# Antibody mutations against a stress-response A/B barrel protein

The target was a stress-response A/B barrel domain-containing protein from leotiomyceta, or possibly one domain of it: MTTTGVMHLVLFKLKDSLTEEQVKEFCDDMLALKSLCVHHETREPYIINSSGGRDNSPEGAQGGFTHGFVVEFSNEEQRDYYVFKDPAHQAFVKKNSPRFDDVRVLDYTKSVY

The starting binder was an antibody Fv: VH: EVQLVESGAEVKKPGSSVKVSCKASGGTFRDYLFSWVRQAPGQGLEWMGRIAVSHKIARYAQKFQGRVTITADESTSTAYMELSSLRSEDTAVYYCARDKFHKLYKITAYWGQGTTVTVSS VL: QSALTQPASVSGSLGQSVTISCTGTSSDVEDFALVSWYQQHPGKAPNLMIYDDKRNKGVSNRFSGSKSGNTASLTISGLQAEDEADYYCSSNEDDYISVFGGGTKLTVL

In silico complex, binder last:
């Protein structure tokens, strides 16, 4: 893996009131962004990897967050496009914002301490 | 708490440009997002655009795309809005505001006092 | 482009309640993501009152926000003279682009 990649970490506090089906739909929507997010000029996907799941941390330090996701980009410009301009990401947020109570984001460039 | 102080009133001629400044104090400037909102006399609020300081990424309302430029200077903790090709209908009070996040959305939360820009010949 | 419709004016009597509506254009099940409400007194900057289902810091519990379908509502109970102001709703066209409604003048009788 190159050392220039950007990792985008997202923690969601999904609402307690969601059914298991709604939780699954939320997670499927989030993971589908790897396919749905394409650059408007190239029409090609640009997310290198995406993974996520339900918290199972035993230490009690999750701060009430229920699910975590990691999205990998090859550089800051693709991450910026995802965050600020990508219409599939925008649609995800609009559809799914009623389903969580809180969100925490942390981004880093690999090997930059 | 963050305080926002905008530059003083301006009188401009049609066809010229205006650049309004917004100096922020308190908090960590590079972590902020700033919006610019204008209000013509007797009219409603009109959102113009937003900048993410740390990334220097700005997005604009379609109406202003091509005429507005929003920038930020970290060394002076100051955000700027420049509007070009001024017309009389651009006469308005121009507010800067600091946004906050809620559920990944940007909410215009803390407002400056406003800068009056008058465009007349 | 504004896609939010507010009544131009509403009125209510001291001590009563009033509701101000904010209606988006027709859309699918995913209506407004978040709606915020602002109060503006003459000559003053707008003040954030409500965002989503929360009151901003220092805002009286007489103010509440709700949303159903394509319509958000700001309700002000126990009307007081100082509630006379212009009220704006705001939402997002996407998670980054904001829009304001046309504003509603509240008159307290």
């Amino acid at each position: 893996m190159t050392t220039t990649g950007v990792m985008h970490l997202v923690l969601f506090k999904l609402k307690d009131s969601l059914t298991e089906e709604q939780v699954k739909e939320f997670c499927d929507d989030m993971l589908a962004l790897k396919s749905l997010c394409v650059h408007h000029e190239t029409r090609e996907p640009y997310i290198i990897n995406s993974s996520g799941g339900r918290d199972n941390s035993p230490e009690g330090a999750q701060g009430g967050f229920t699910h975590g996701f990691v999205v990998e980009f090859s550089n800051e410009e693709q991450r910026d496009y995802y965050v600020f301009k990508d219409p599939a990401h925008q649609a995800f947020v609009k559809k799914n914002s009623p389903r969580f109570d809180d969100v925490r984001v942390l981004d880093y460039t690999k090997s930059v301490y | 708490e963050v305080q926002l102080v905008e530059s003083g009133a301006e009188v401009k001629k049609p066809g010229s440009s205006v650049k309004v400044s917004c100096k922020a104090s308190g908090g960590t400037f590079r972590d902020y997002l700033f919006s610019w909102v204008r209000q013509a006399p007797g009219q409603g609020l009109e959102w113009m655009g937003r900048i993410a300081v740390s990334h220097k990424i700005a997005r604009y309302a379609q109406k202003f795309q091509g005429r507005v430029t929003i920038t930020a200077d970290e060394s002076t903790s100051t955000a700027y809005m420049e509007l070009s090709s001024l017309r009389s209908e651009d006469t308005a009070v121009y507010y800067c505001a600091r946004d906050k996040f809620h559920k990944l959305y940007k909410i215009t939360a803390y407002w400056g006092q406003g800068t009056t820009v008058t465009v007349s010949s | 482009q504004s896609a939010l419709t507010q009544p131009a004016s509403v009125s209510g009597s001291l001590g009563q309640s009033v509701t101000i509506s904010c209606t988006g254009t027709s859309s699918d099940v995913e209506d407004f993501a978040l709606v915020s409400w602002y109060q503006q007194h003459p000559g003053k900057a707008p003040n954030l009152m409500i965002y989503d289902d929360k009151r901003n810091k220092g805002v009286s519990n007489r103010f509440s926000g709700s949303k159903s379908g394509n319509t958000a509502s700001l309700t002000i109970s126990g009307l007081q003279a100082e509630d006379e102001a212009d009220y704006y709703c705001s939402s997002n066209e996407d998670d980054y682009i904001s829009v304001f409604g046309g504003g509603t003048k509240l008159t307290v009788l």

The site combined a helical stretch from Arg79 to Ser97, strand residues including Asp101 and Val103, and the loop residues Lys15 and Phe100. Target residues carry no prefix, whereas H: and L: mark the binder's heavy and light chains, each numbered sequentially. All structures and binding outcomes here were computed rather than measured. Each variant was built on, and compared with, the best design so far, called the reference.

## The CDR3 loops

The first variant changed H:leucine 104 to aspartate and L:tyrosine 96 to valine. What the old residues touched was unknown, because the starting antibody could not be placed reliably on the target. The variant's affinity was estimated to be lower than the reference's, and both mutations were dropped. Its placement was also uncertain. Losing hydrophobic surface may have hurt, but neither mutation could be blamed alone.

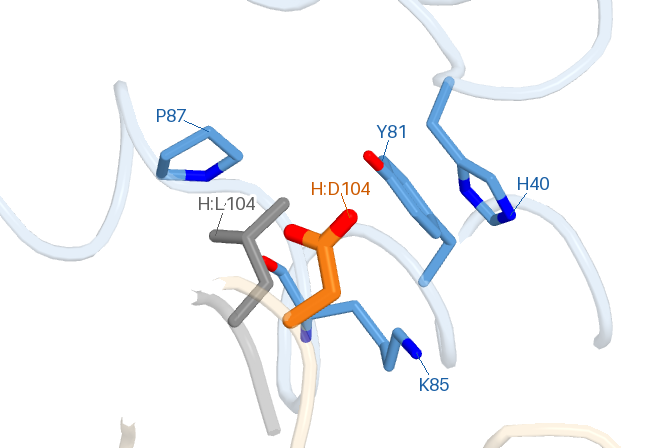
H:leucine 104 to aspartate, with the old binder laid onto the new pose, showing the old side chain in gray, the new in orange, and target His40, Tyr81, Lys85 and Pro87 in blue. The close-ups each come from a single predicted structure, whose polar contacts are dashed; the discussion ignores those that don't recur across predictions.

Next, L:tyrosine 96, still without known contacts, was changed to tryptophan. Binding was expected to rise, and this variant became the reference. L:Trp96 lay against Phe84 and hydrogen-bonded to the backbone of Val83. An indole offers a broad aromatic face and an NH donor, which probably suited this spot better than tyrosine's smaller ring or valine's short branch.

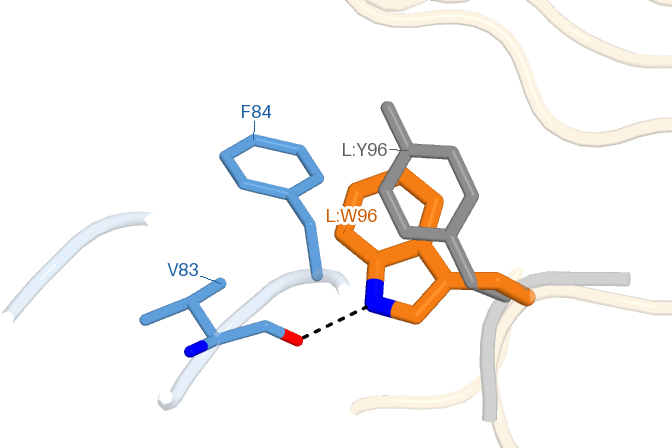
L:tyrosine 96 to tryptophan, beside target Val83 and Phe84.

The neighbouring L:aspartate 95, which touched Val93, was changed to methionine. The predicted grip was tighter than before, and the mutation was kept. L:Met95 packed against His89, Gln90 and Val93 and made a backbone hydrogen bond to Gln90, while L:Trp96 gained packing on Val83. A flexible, nonpolar chain likely fitted this helical surface without the cost of stripping water from a carboxylate.

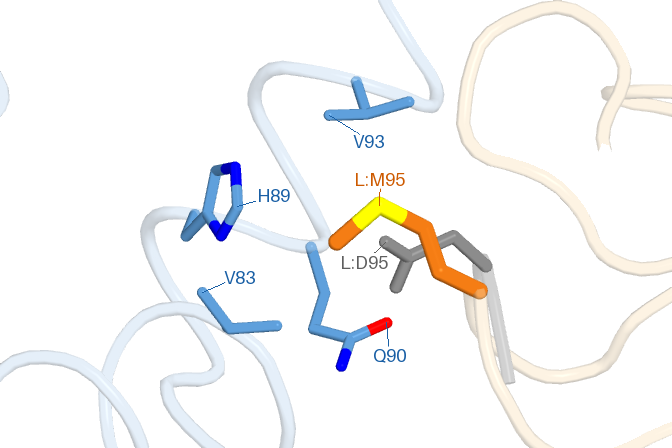
L:aspartate 95 to methionine, among target Val83, His89, Gln90 and Val93.

## In and around CDR-H3

One variant paired H:lysine 103 to serine with L:aspartate 94 to phenylalanine. The lysine had rested on Phe100 and Asp101 and hydrogen-bonded to the Phe100 backbone, close to the like charge of Lys15. The aspartate had touched Gln90. Affinity was estimated to be far lower than that of the reference, which stayed in place. The antibody no longer had a dependable pose. Lost reach at H:103, added bulk at L:94, or both could have been responsible.

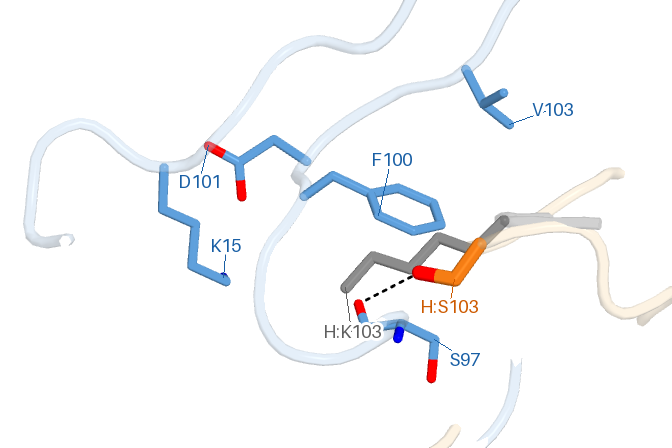
H:lysine 103 to serine, with target Lys15, Ser97, Phe100, Asp101 and Val103.

Another pair changed H:phenylalanine 101 to serine and L:phenylalanine 32 to leucine. Neither ring had made lasting contact with the target. Binding was expected to rise sharply, and both mutations entered the reference. The new residues had no consistent target contacts either, but L:Glu30 gained a salt bridge with Lys94, and L:Asp31 a backbone hydrogen bond to it. Removing bulk may have let CDR-L1 settle against the helix, although the two mutations' shares could not be separated.

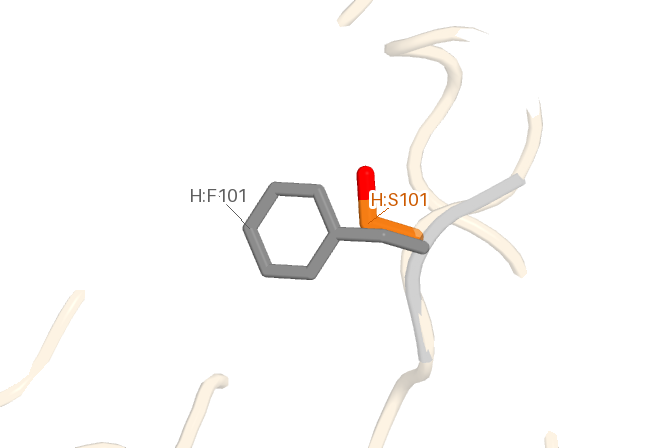
H:phenylalanine 101 to serine, with no target residue near enough to draw.

H:lysine 103, still against Phe100 and Asp101, was then changed to glutamine alone. The modelled grip was far looser than before, so lysine stayed. H:Gln103 found no stable partner, and new packing elsewhere (H:His102 on Arg104, H:Leu104 on Phe100, H:Tyr105 on Lys94) did not compensate. Lysine's long chain and terminal amine apparently mattered more than any repulsion from Lys15, a reading also consistent with the serine variant.

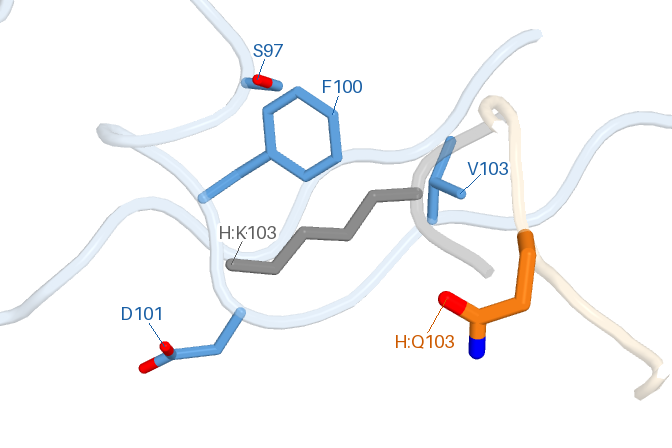
H:lysine 103 to glutamine, with target Ser97, Phe100, Asp101 and Val103.

## CDR-H2 and the Phe84 patch

H:arginine 59, which hydrogen-bonded to the backbone of Phe84, was changed to lysine. Estimated affinity was close to that of the reference, and arginine was retained. H:Lys59 preserved the bond and added packing on Phe84. H:Lys103 gained packing on Ser97 and a hydrogen bond to its backbone, while L:Met95 lost its bond to Gln90. Either long, positive donor seemed to serve, with the other shifts perhaps cancelling.

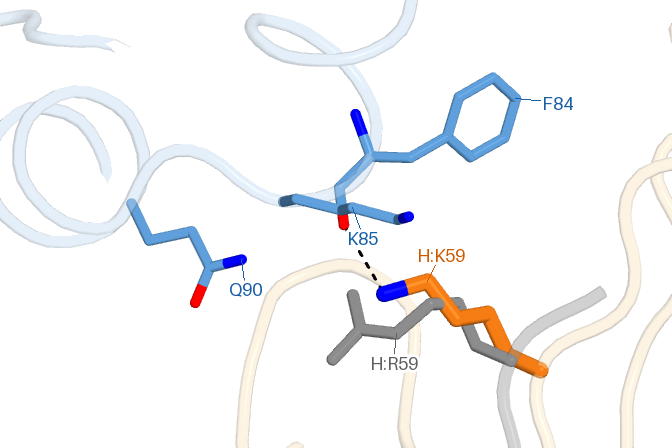
H:arginine 59 to lysine, near target Phe84, Lys85 and Gln90.

H:histidine 55, a hydrogen-bond partner of Arg79, was changed to asparagine. Binding was expected to hold, and the reference was unchanged. H:Asn55 bonded to Asp80 instead and touched Phe84, probably trading one polar contact for another of similar worth.

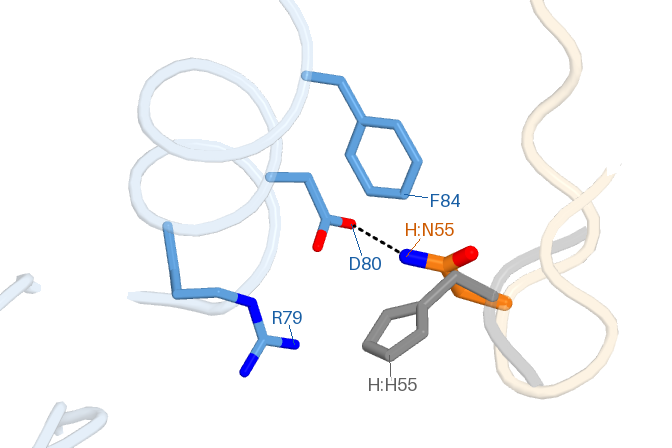
H:histidine 55 to asparagine, near target Arg79, Asp80 and Phe84.

## The helix face around Gln90 and Val93

L:methionine 95, which lay across His89, Gln90 and Val93, was changed to asparagine. The predicted grip was looser than before, and methionine stayed. L:Asn95 only grazed those residues, although L:Asp94 gained a hydrogen bond to Gln90. Like the original aspartate, asparagine was probably too short and polar to cover this patch.

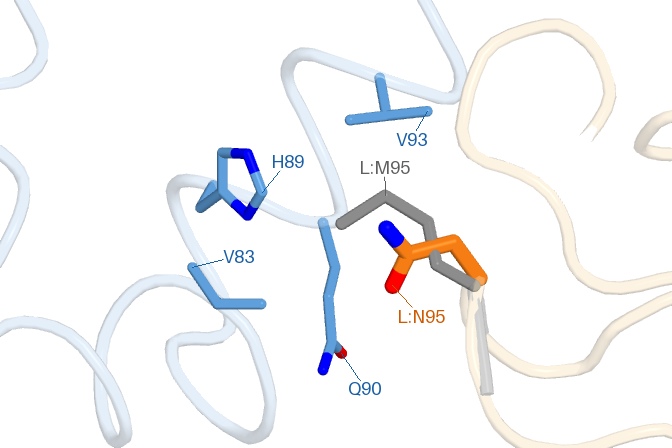
L:methionine 95 to asparagine, facing target Val83, His89, Gln90 and Val93.

From the same contacts, L:methionine 95 was changed to tyrosine. Affinity was estimated to be far lower than the reference's, and the variant was set aside. Yet L:Tyr95 still packed on His89, Gln90 and Val93 and hydrogen-bonded to His89 and the Val83 backbone, while H:Lys103 gained contacts with Ser97. The backbone bond to Gln90 was gone, but the contacts did not explain so large a drop. The rigid ring may have strained a fit that methionine managed by bending.

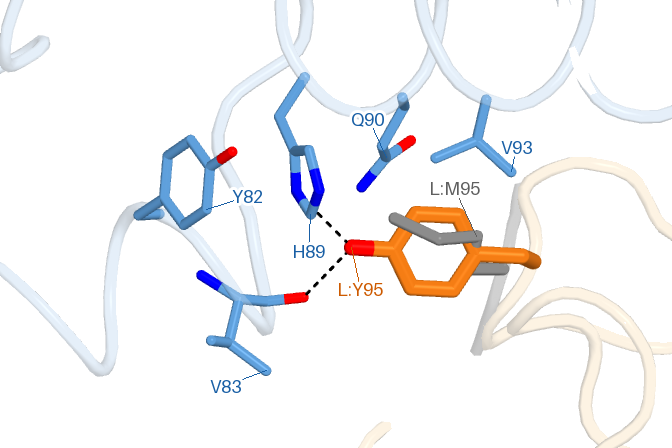
L:methionine 95 to tyrosine, facing target Tyr82, Val83, His89, Gln90 and Val93.

A further variant combined H:tyrosine 105 to leucine with L:aspartate 94 to glutamine. The old residues had touched Val93 and Gln90, respectively. Binding was expected to fall steeply, and neither mutation was kept. H:Leu105 still reached Val93, but L:Gln94 scarcely met Gln90. Both CDR-L1 links to Lys94 disappeared, as did the L:Met95 backbone bond to Gln90, suggesting that the pair had shifted the light chain along the helix.

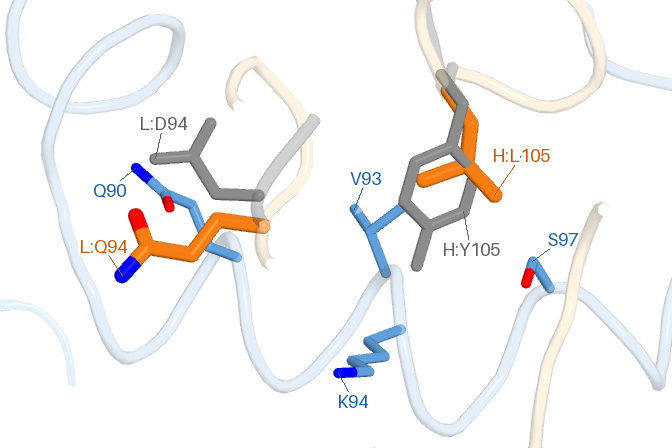
H:tyrosine 105 to leucine and L:aspartate 94 to glutamine, with target Gln90, Val93, Lys94 and Ser97.

H:tyrosine 105 to leucine was also paired with H:isoleucine 57 to leucine. The tyrosine had rested on Val93, and the isoleucine on Asp80 and Phe84. The computed grip was looser than before, so the reference stood. Both leucines kept those contacts, and H:Lys103 newly touched Ser97, as L:Ala33 did Lys94. However, the backbone bonds of L:Asp31 and L:Met95 were lost again. That shared loss hinted that H:Tyr105 helped position the light-chain loops, though it was never mutated alone.

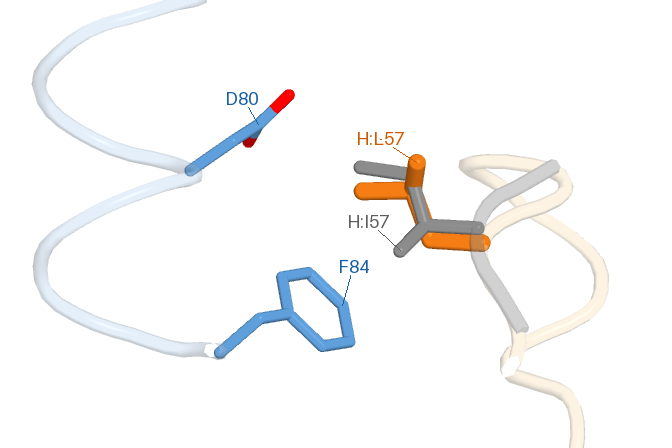
H:isoleucine 57 to leucine, beside target Asp80 and Phe84.

## CDR-L1 and Lys94

L:aspartate 31, whose backbone hydrogen-bonded to Lys94, was changed to asparagine. Estimated affinity was close to the reference's, and aspartate remained. L:Asn31 hardly touched Lys94, and the L:Glu30 salt bridge was lost. These polar links may have been worth little in competition with water, so they probably did not alone explain the earlier large swings.

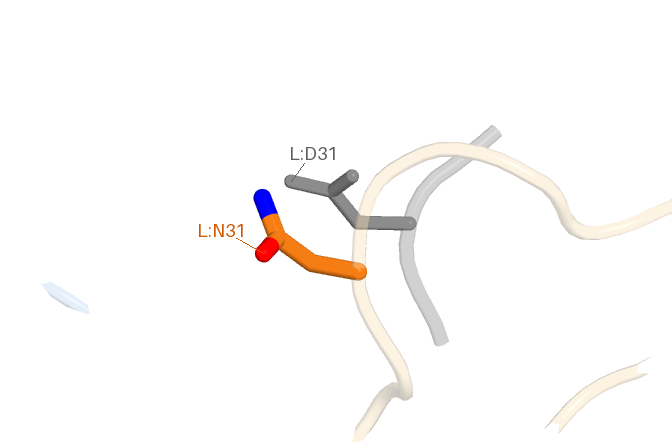
L:aspartate 31 to asparagine, with no target residue close enough to show.

L:aspartate 31, with that same bond to Lys94, was also changed to glutamate. Binding was expected to hold, and the mutation was not adopted. L:Glu31 preserved the backbone bond, while the L:Glu30 salt bridge again disappeared. The position seemed tolerant of modest changes in length or charge.

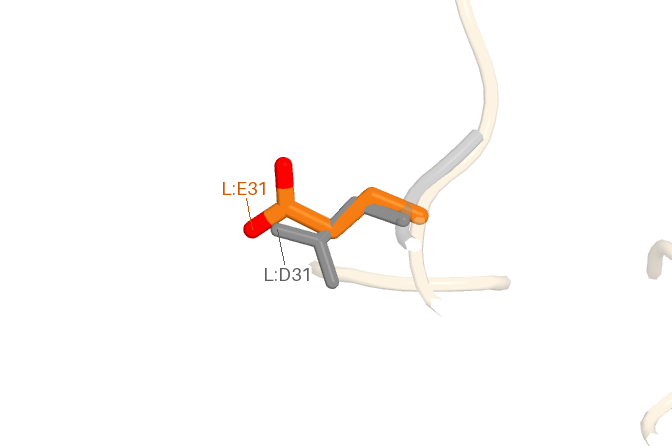
L:aspartate 31 to glutamate, with no target residue within drawing range.

## The whole interface

The best design carried L:tyrosine 96 to tryptophan, L:aspartate 95 to methionine, H:phenylalanine 101 to serine and L:phenylalanine 32 to leucine. It had a confidently modelled interface and was predicted to bind far better than the start: VH: EVQLVESGAEVKKPGSSVKVSCKASGGTFRDYLFSWVRQAPGQGLEWMGRIAVSHKIARYAQKFQGRVTITADESTSTAYMELSSLRSEDTAVYYCARDKSHKLYKITAYWGQGTTVTVSS VL: QSALTQPASVSGSLGQSVTISCTGTSSDVEDLALVSWYQQHPGKAPNLMIYDDKRNKGVSNRFSGSKSGNTASLTISGLQAEDEADYYCSSNEDMWISVFGGGTKLTVL

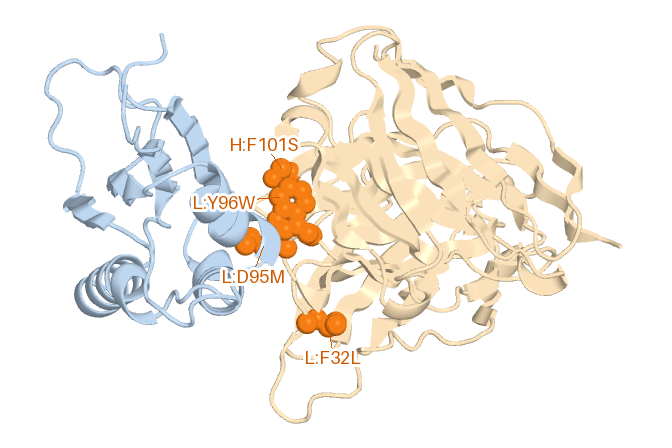
The final complex, with the target pale blue, the binder pale orange, and side chains that differ from the start as orange spheres.

The predictions favored tryptophan at L:96 against Val83 and Phe84, flexible, nonpolar methionine at L:95 across His89, Gln90 and Val93, and a long lysine at H:103 reaching Phe100. They also favored smaller residues than phenylalanine at H:101 and L:32, taken together. Similar polar side chains were interchangeable at each of H:55, H:59 and L:31.

They disfavored short polar residues or tyrosine at L:95, and glutamine at H:103. On the weaker evidence of paired mutations, they also favored leaving H:Ile57, H:Leu104, H:Tyr105 and L:Asp94 alone, even where a replacement touched the same target residues.